Substitutions in a minibinder against LolA

The target is the outer membrane lipoprotein carrier protein LolA from Xanthomonadaceae.

Target sequence: MTCRPCTLACLVVALVACQPSTPAAPAAAPSTDPTAATPAPPTGPMSRPEDEVKASMDRFMQARTFHAVMNMQGARAMTNEMDFVAPDRYRMKMQAGTQVIIGDTMYLQVDGRATRVPLPKGTLSQWRDPLKLAEHKDGLVVQALSDEDIDGVTARKYLVRNSATPSAEFTMWIDAEGLPLQLQQHGQSKGSPYTMTLRYSRFDDPSIAITAPQ

Starting binder sequence, the first template: DRLFKIAIATLFAIIIFILPLLSLLYGGGKLFEKAFDFYMSFLDGDDDDEDEFQEFFEFFFDDFPDFFDDDDD

Predicted starting complex, target first:
């Protein structure tokens, strides 16, 4: 009757010998979801950097809402902000004013009033196309860097480029939940160098609402 | 036209916020740079370079929508 404990122990040892360093999380993976629901720990099993970046991009594409801030540094300093509500609502705060897009309609602020401008169907919906998401796996080259604290949030930091355009590179910070926290790119505009920093926040925040302006 | 410029600048700004991740996967560093250059020209109040505008839209949208060519029904 007690042969089972021996059999289990022998089986586990043999499997460990056949699967040294199985990347799958050790026995912690077996369905202790509520007990392992300590979201503060970093992401689950450490995958290759490319897999972590791809997963973060998938999370971004599935977000119901987010807020984003773009800061430009260099010869010209500026800040732009955007709110997004899936599937098709955008609110842009630009120097020219606040612009809103809902579905296929733009509400452009001109002289303190919103002017309606129609868009062709599907103009902005293409970026959430599942077929394009499936194609994002190829060409991605990722290098893990040292973690960094961003406004008190510890983030994993990566250099990301596409092998098709190896000169184009950006830095990506991913938070403990696997969401993109920040992107940064250095470039030039009209011969002047710039640093563009995008900060994302308020993913899936139901308090973000976008309605047609009046 | 000021309304047209604001509409295009808004679309490019949205592209800058949404598609850095996506466009880098497709080798879209050039796409991002062109969107950024167009937006910066709009902020300077310069006239738009129509060649650069058309090239960007053809690159980003494989079947470029004719939403600004609809003078009418």
């Amino acid at each position: 009757m007690t042969c089972r404990p021996c059999t289990l122990a022998c089986l586990v040892v043999a499997l460990v010998a056949c699967q040294p360093s199985t990347p799958a999380a050790p026995a912690a993976a077996p369905s202790t979801d509520p007990t392992a629901a300590t979201p503060a720990p970093p992401t689950g099993p450490m995958s290759r950097p490319e897999d972590e970046v791809k997963a973060s991009m998938d999370r971004f594409m599935q977000a119901r809402t987010f807020h984003a801030v773009m800061n430009m540094q260099g010869a010209r300093a500026m800040t732009n902000e955007m709110d997004f509500v899936a599937p098709d609502r955008y609110r842009m705060k630009m120097q020219a004013g606040t612009q809103v897009i809902i579905g296929d309609t733009m509400y452009l602020q001109v002289d303190g009033r919103a002017t309606r401008v129609p868009l062709p169907k599907g103009t902005l919906s293409q970026w959430r196309d599942p077929l394009k998401l499936a194609e994002h796996k190829d060409g991605l080259v990722v290098q893990a860097l040292s973690d960094e604290d961003i406004d008190g949030v510890t983030a994993r930091k990566y250099l990301v480029r596409n092998s098709a355009t190896p000169s184009a590179e950006f830095t990506m910070w991913i938070d403990a939940e696997g969401l993109p926290l920040q992107l940064q790119q250095h470039g030039q505009s009209k011969g002047s160098p710039y640093t563009m920093t995008l900060r994302y926040s308020r993913f899936d925040d139901p308090s973000i609402a976008i309605t047609a302006p009046q | 036209d000021r309304l047209f410029k604001i509409a295009i600048a808004t679309l490019f700004a949205i592209i800058i916020f949404i598609l850095p991740l996506l466009s880098l996967l497709y080798g879209g560093g050039k796409l991002f740079e062109k969107a950024f250059d167009f937006y910066m020209s709009f902020l300077d109040g310069d006239d738009d370079d129509e060649d650069e505008f058309q090239e960007f839209f053809e690159f980003f949208f494989d079947d470029f929508p004719d939403f600004f060519d609809d003078d009418d029904d």

All structures and binding outcomes described here are computed predictions, not measurements.

The first variant has aspartate in place of Glu33 and methionine in place of Asp44, both in binder helix 3, and is predicted to be tolerated. The shorter Asp33 gains hydrogen bonds to target Tyr194 and the Gln188 backbone, while Met44 trades a salt bridge with target Arg76 for packing. These effects may offset each other, and the template stays.

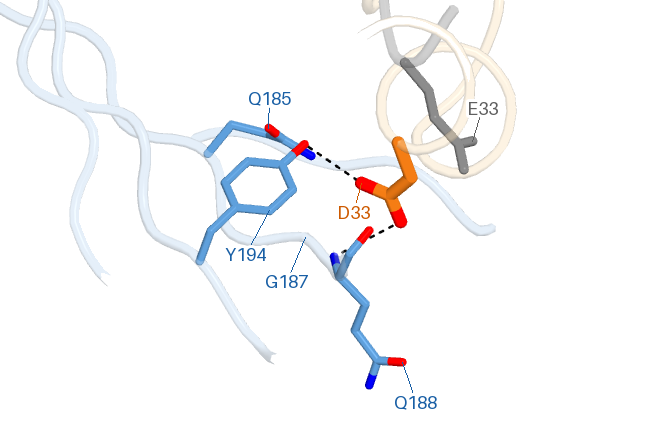
Aspartate in place of Glu33 near target Gln188 and Tyr194, with the old side chain gray, the new one orange and target residues blue. Dashes in these pictures mark polar contacts in a single prediction; the discussion ignores those that don't recur across predictions.

With isoleucine in place of Leu24 (helix 2), isoleucine in place of Phe36 and valine in place of Leu43 (both helix 3), predicted affinity is about the same. Ile24 adds hydrophobic packing against target Met57, Leu140 and Val160, whereas the smaller Ile36 and Val43 lose target Ser189 and Met78, respectively. None is retained.

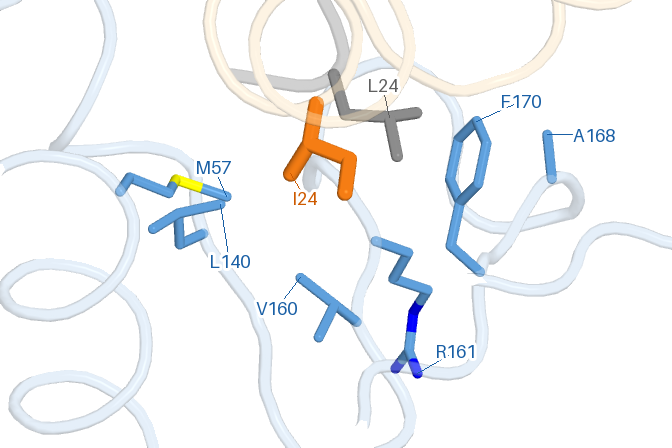
Isoleucine in place of Leu24, with target Met57, Leu140, Val160 and Phe170.

Histidine in place of Tyr39 and leucine in place of Asp44, in helix 3, are predicted to be tolerated. His39 keeps target Met78 but loses tyrosine's contact with Met94 and hydrogen bond to Asn80. Leu44 rests against target Arg76 without pairing charges. Neither polar interaction appears essential, and the template is unchanged.

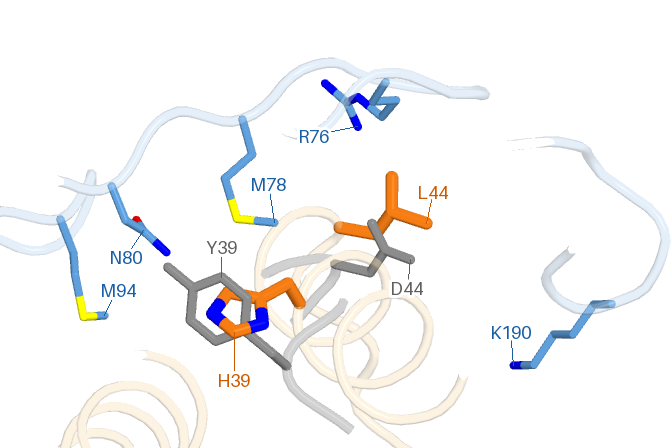
Histidine in place of Tyr39 and leucine in place of Asp44, with target Arg76, Met78, Asn80 and Met94.

Phenylalanine in place of Leu22, in helix 2, makes little difference to predicted binding. The ring keeps leucine's contacts with target Met61 and Trp127 and also reaches Leu133. This hydrophobic patch seems to accept extra bulk without rewarding it, so leucine stays.

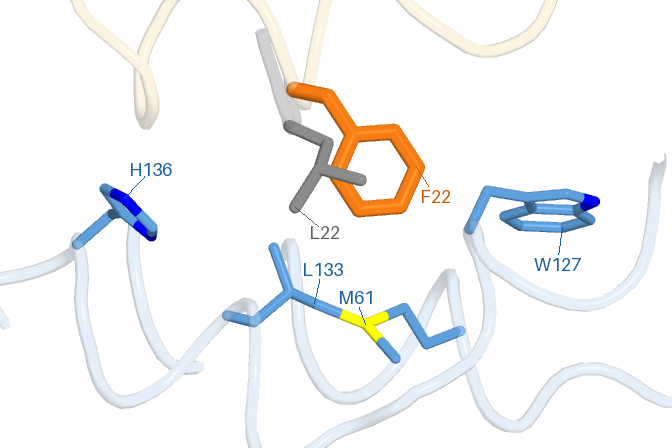
Phenylalanine in place of Leu22, with target Met61, Trp127 and Leu133.

Serine in place of Asp44 is expected to leave binding much as it was. The short, neutral side chain only grazes target Arg76. Made alone, this substitution is clearer evidence that the salt bridge contributes little. It is not adopted.

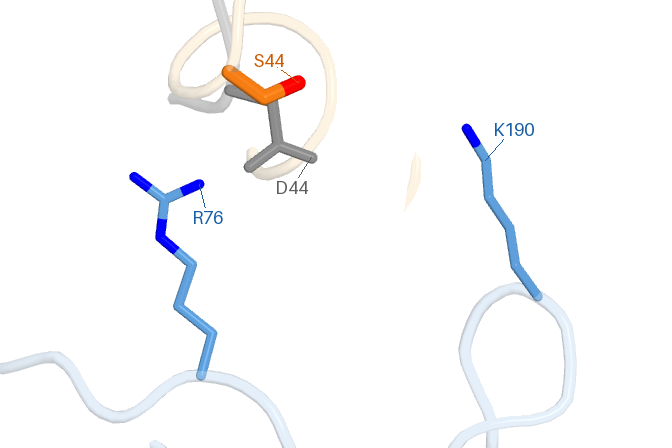
Serine in place of Asp44, with target Arg76 and Lys190.

Histidine in place of Phe67, in the binder's C-terminal tail, is predicted to be neutral. Phenylalanine lies against target Pro120, while the more polar histidine finds no lasting partner. That contact appears dispensable, and the template stands.

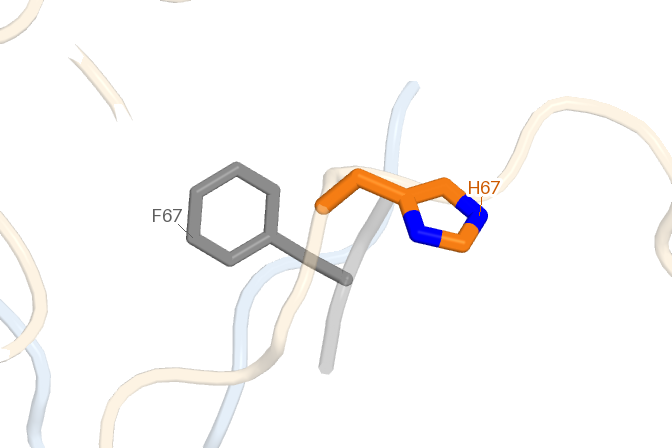
Histidine in place of Phe67, with the old binder overlaid on the new pose and no target residue close enough to draw.

With isoleucine in place of Leu25, in helix 2, predicted affinity holds steady. The branched isomer keeps target Met57 and His136, exchanges Leu140 for Leu133 and loses a backbone hydrogen bond to Asn162. Either aliphatic shape seems to fit, and leucine remains.

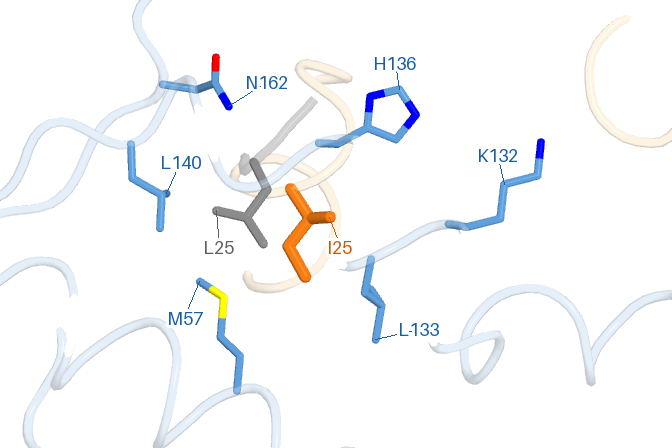
Isoleucine in place of Leu25, with target Met57, Leu133, His136, Leu140 and Asn162.

Aspartate in place of Leu24, histidine in place of Tyr39 and methionine in place of the loop residue Phe61 are together predicted to be tolerated. The binder shifts, and Asp24 leaves target Phe170 to hydrogen-bond with His136, which may compensate for the lost packing. His39 again keeps only target Met78, and Met61 of the binder loses target Gln126. The variant is set aside.

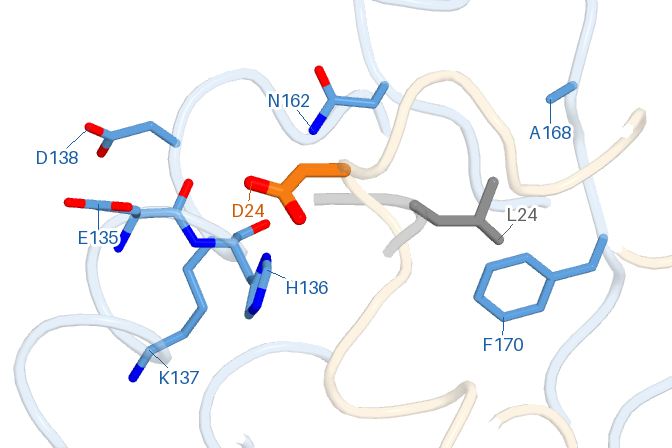
Aspartate in place of Leu24, with target His136, Asn162 and Phe170.

Asparagine in place of Leu19, in the loop between helices 1 and 2, is predicted to boost binding greatly. Leucine has no persistent target contact, whereas asparagine sits against target Met61 and Trp127 and hydrogen-bonds to the Trp127 backbone. Its amide plausibly anchors the turn in a way a hydrocarbon cannot. The binder also repositions, altering contacts along helix 1, so the benefit may extend beyond that bond. This variant becomes the template.

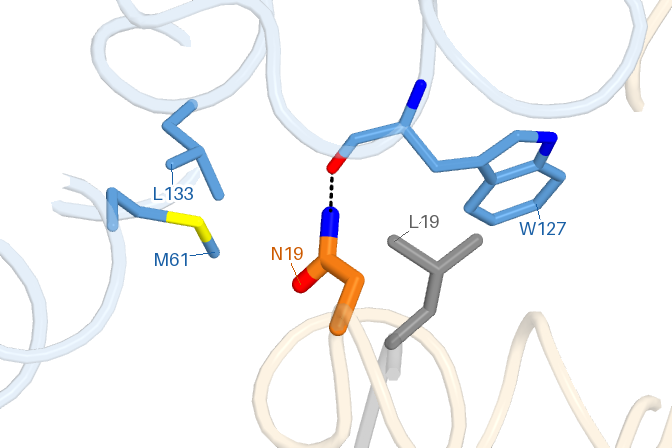
Asparagine in place of Leu19, with target Met61, Trp127 and Leu133.

With valine in place of Ile14 (helix 1) and arginine in place of Phe32 (helix 3), predicted affinity is essentially unchanged. Val14 loses target Ile101 but keeps its other hydrophobic neighbours. Arg32 gives up target Met72 and Met196 and hydrogen-bonds to Gln185 and Tyr194, suggesting that polar bonds can replace packing there. Neither is kept.

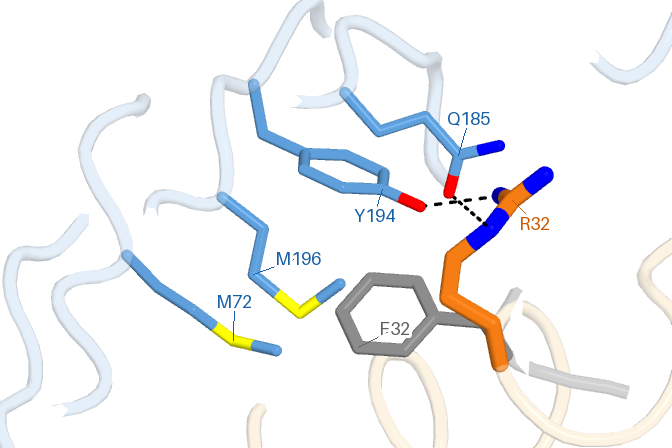
Arginine in place of Phe32, with target Met72, Gln185, Tyr194 and Met196.

A variant with methionine in place of Phe17 and alanine in place of Ile18, at the end of helix 1, is expected to be a stronger binder. Met17 still packs against target Ala68, Val69, Met70, Met82 and Met92 and keeps its backbone hydrogen bond to Tyr200. Ala18 sheds target Met82, Tyr90 and Trp127 but preserves a backbone bond to Arg128. A flexible side chain beside a small one may let the helix seat more comfortably, though their effects cannot be separated. Both enter the template.

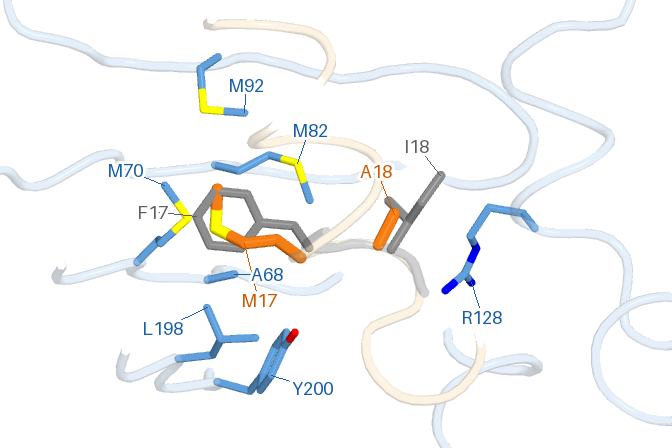
Methionine in place of Phe17 and alanine in place of Ile18, with target Met70, Met82, Met92, Arg128 and Tyr200.

Proline in place of Leu21, early in helix 2, gives a poorer predicted binder. Leucine reaches target Met57, Leu133 and Leu140, while proline keeps only Met57 of these and picks up Leu183. The compact ring probably fills this hydrophobic site less well and, following binder Pro20, may constrain the backbone. Leucine is retained.

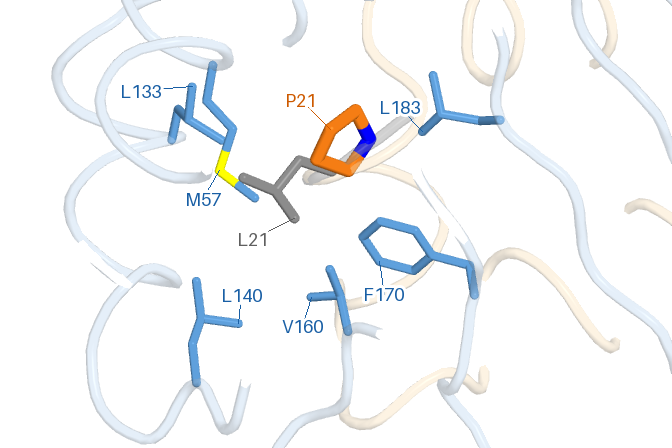
Proline in place of Leu21, with target Met57, Leu133, Leu140 and Leu183.

Glutamate in place of both Asp37 and Asp44, in helix 3, is predicted to be tolerated. Glu37 swaps a hydrogen bond to target Ser189 for a salt bridge with Lys190, while Glu44 loses the bridge to Arg76. Rearranging these charge pairs brings no evident benefit, and the template stays.

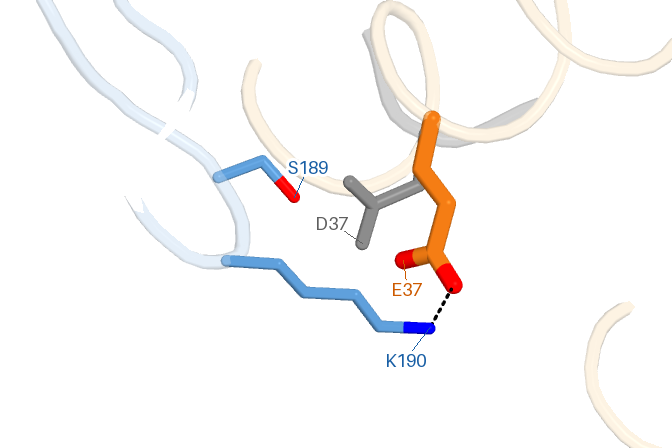
Glutamate in place of Asp37, with target Ser189 and Lys190.

With phenylalanine in place of Ile14, alanine in place of Leu43 and glutamine in place of Phe61, predicted affinity decreases. Phe14 keeps target Tyr90, Ile101 and Leu124 and spreads across neighbouring strand residues, including Met92 and Gln99. Ala43 loses target Arg76 and Met78, and Gln61 loses Trp127. Crowding by the ring or the lost packing could be responsible, and all three are discarded.

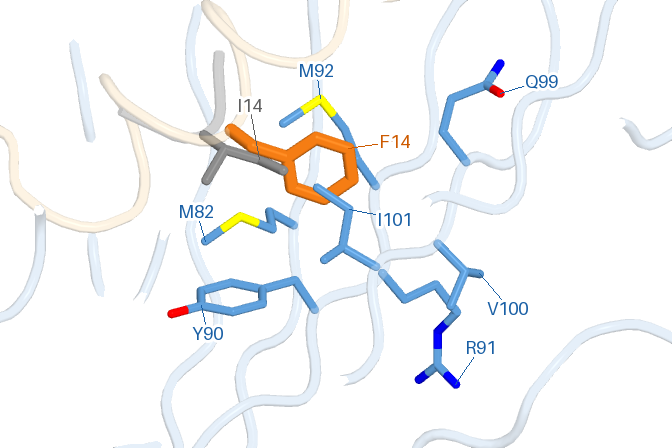
Phenylalanine in place of Ile14, with target Tyr90, Met92, Gln99 and Ile101.

Methionine in place of both Leu3 (helix 1) and Asn19 is predicted to diminish binding. Met3 keeps target Leu108 and Thr115 but loses Val117. Met19 packs against target Tyr90, Leu124, Trp127 and Arg128 but lacks the hydrogen bond to the Trp127 backbone. Together with the earlier leucine result, this suggests that position 19 favors the amide, although Met3 may share the cost. The template is unchanged.

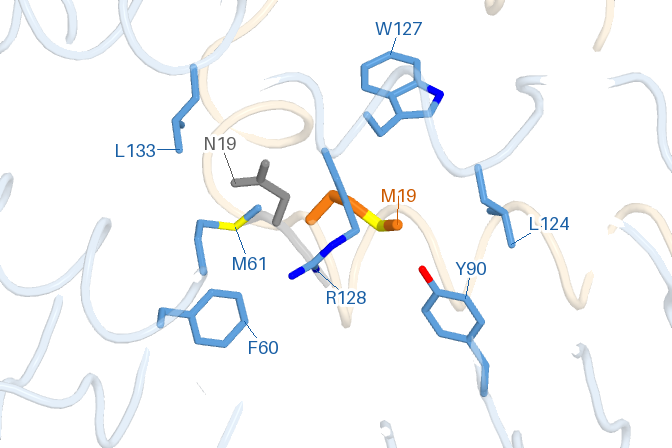
Methionine in place of Asn19, with target Tyr90, Leu124, Trp127 and Arg128.

Leucine in place of Ile15 (helix 1), with leucine in place of Phe68 and asparagine in place of Asp69 in the tail, is predicted to be advantageous. Leu15 packs against target Trp127 and bonds to it through the backbone, just as isoleucine does. Neither tail position holds a steady contact before or after. Binder Asn19 regains packing against Trp127, but the contacts do not clearly explain the improvement. All three are carried forward.

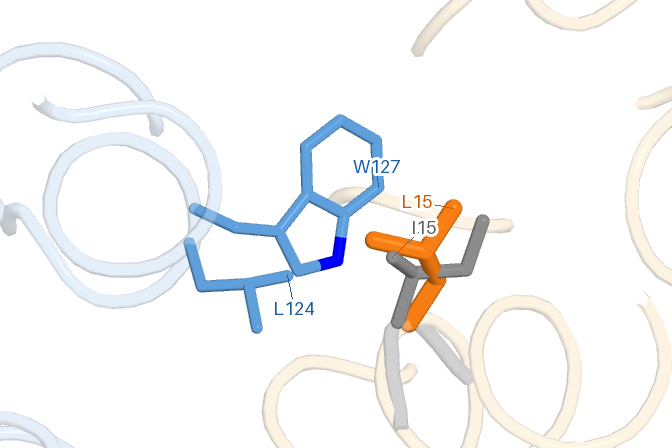
Leucine in place of Ile15, with target Leu124 and Trp127.

A variant with proline in place of Tyr26, in the loop after helix 2, and glutamate in place of Asp44 is expected to be a much weaker binder. Tyrosine packs against target Trp127 and His136, whereas proline touches only Thr165, and binder Leu15 loses its backbone bond to Trp127. Glu44 contacts target Arg76 without a salt bridge. Since glutamate there is tolerated in an earlier variant, proline is the likelier cause, perhaps through lost aromatic packing and a stiffer loop. The template stands.

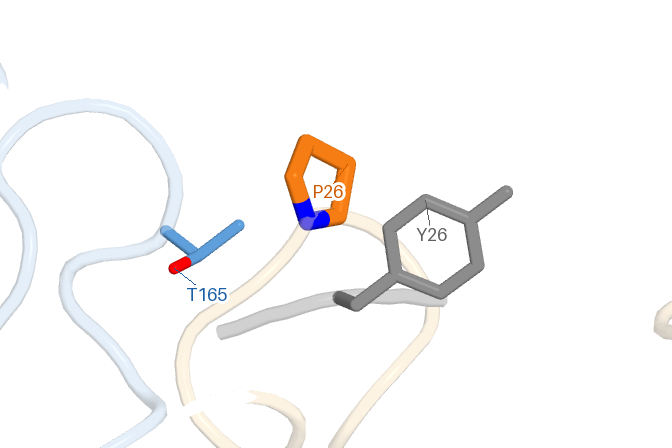
Proline in place of Tyr26 near target Thr165, with the old binder overlaid on the new pose.

The best design overall carries Leu15, Met17, Ala18, Asn19, Leu68 and Asn69. It is a far better predicted binder than the starting design, and its interface is modelled with confidence.

Final binder sequence: DRLFKIAIATLFAILIMANPLLSLLYGGGKLFEKAFDFYMSFLDGDDDDEDEFQEFFEFFFDDFPDFLNDDDD

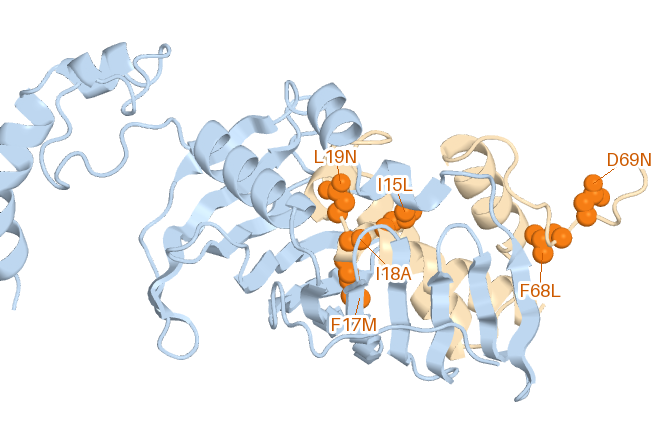
The final complex, with the target pale blue, the binder pale orange and side chains that differ from the start as orange spheres.

The predictions favor a largely hydrophobic interface centred on the end of binder helix 1, the following turn and helix 2, with a well-placed polar anchor. The clearest preference is for asparagine at position 19, bonded to the backbone of target Trp127. They also favor flexible methionine at 17, among target Met70, Met82 and Met92, paired with small alanine at 18. Modest aliphatic side chains suit positions 14 and 15, leucine suits 21 against target Met57, Leu133 and Leu140, and tyrosine suits 26 against target Trp127 and His136.

Positions 22, 24 and 25 and much of helix 3 are more permissive, and the salt bridge from position 44 to target Arg76 appears optional. The predictions argue against proline at 21, probably proline at 26, and leucine or methionine at 19. Less certainly, they disfavor a bulky ring at 14 combined with lost packing at 43 and 61. Additional contacts alone do not reliably raise predicted affinity.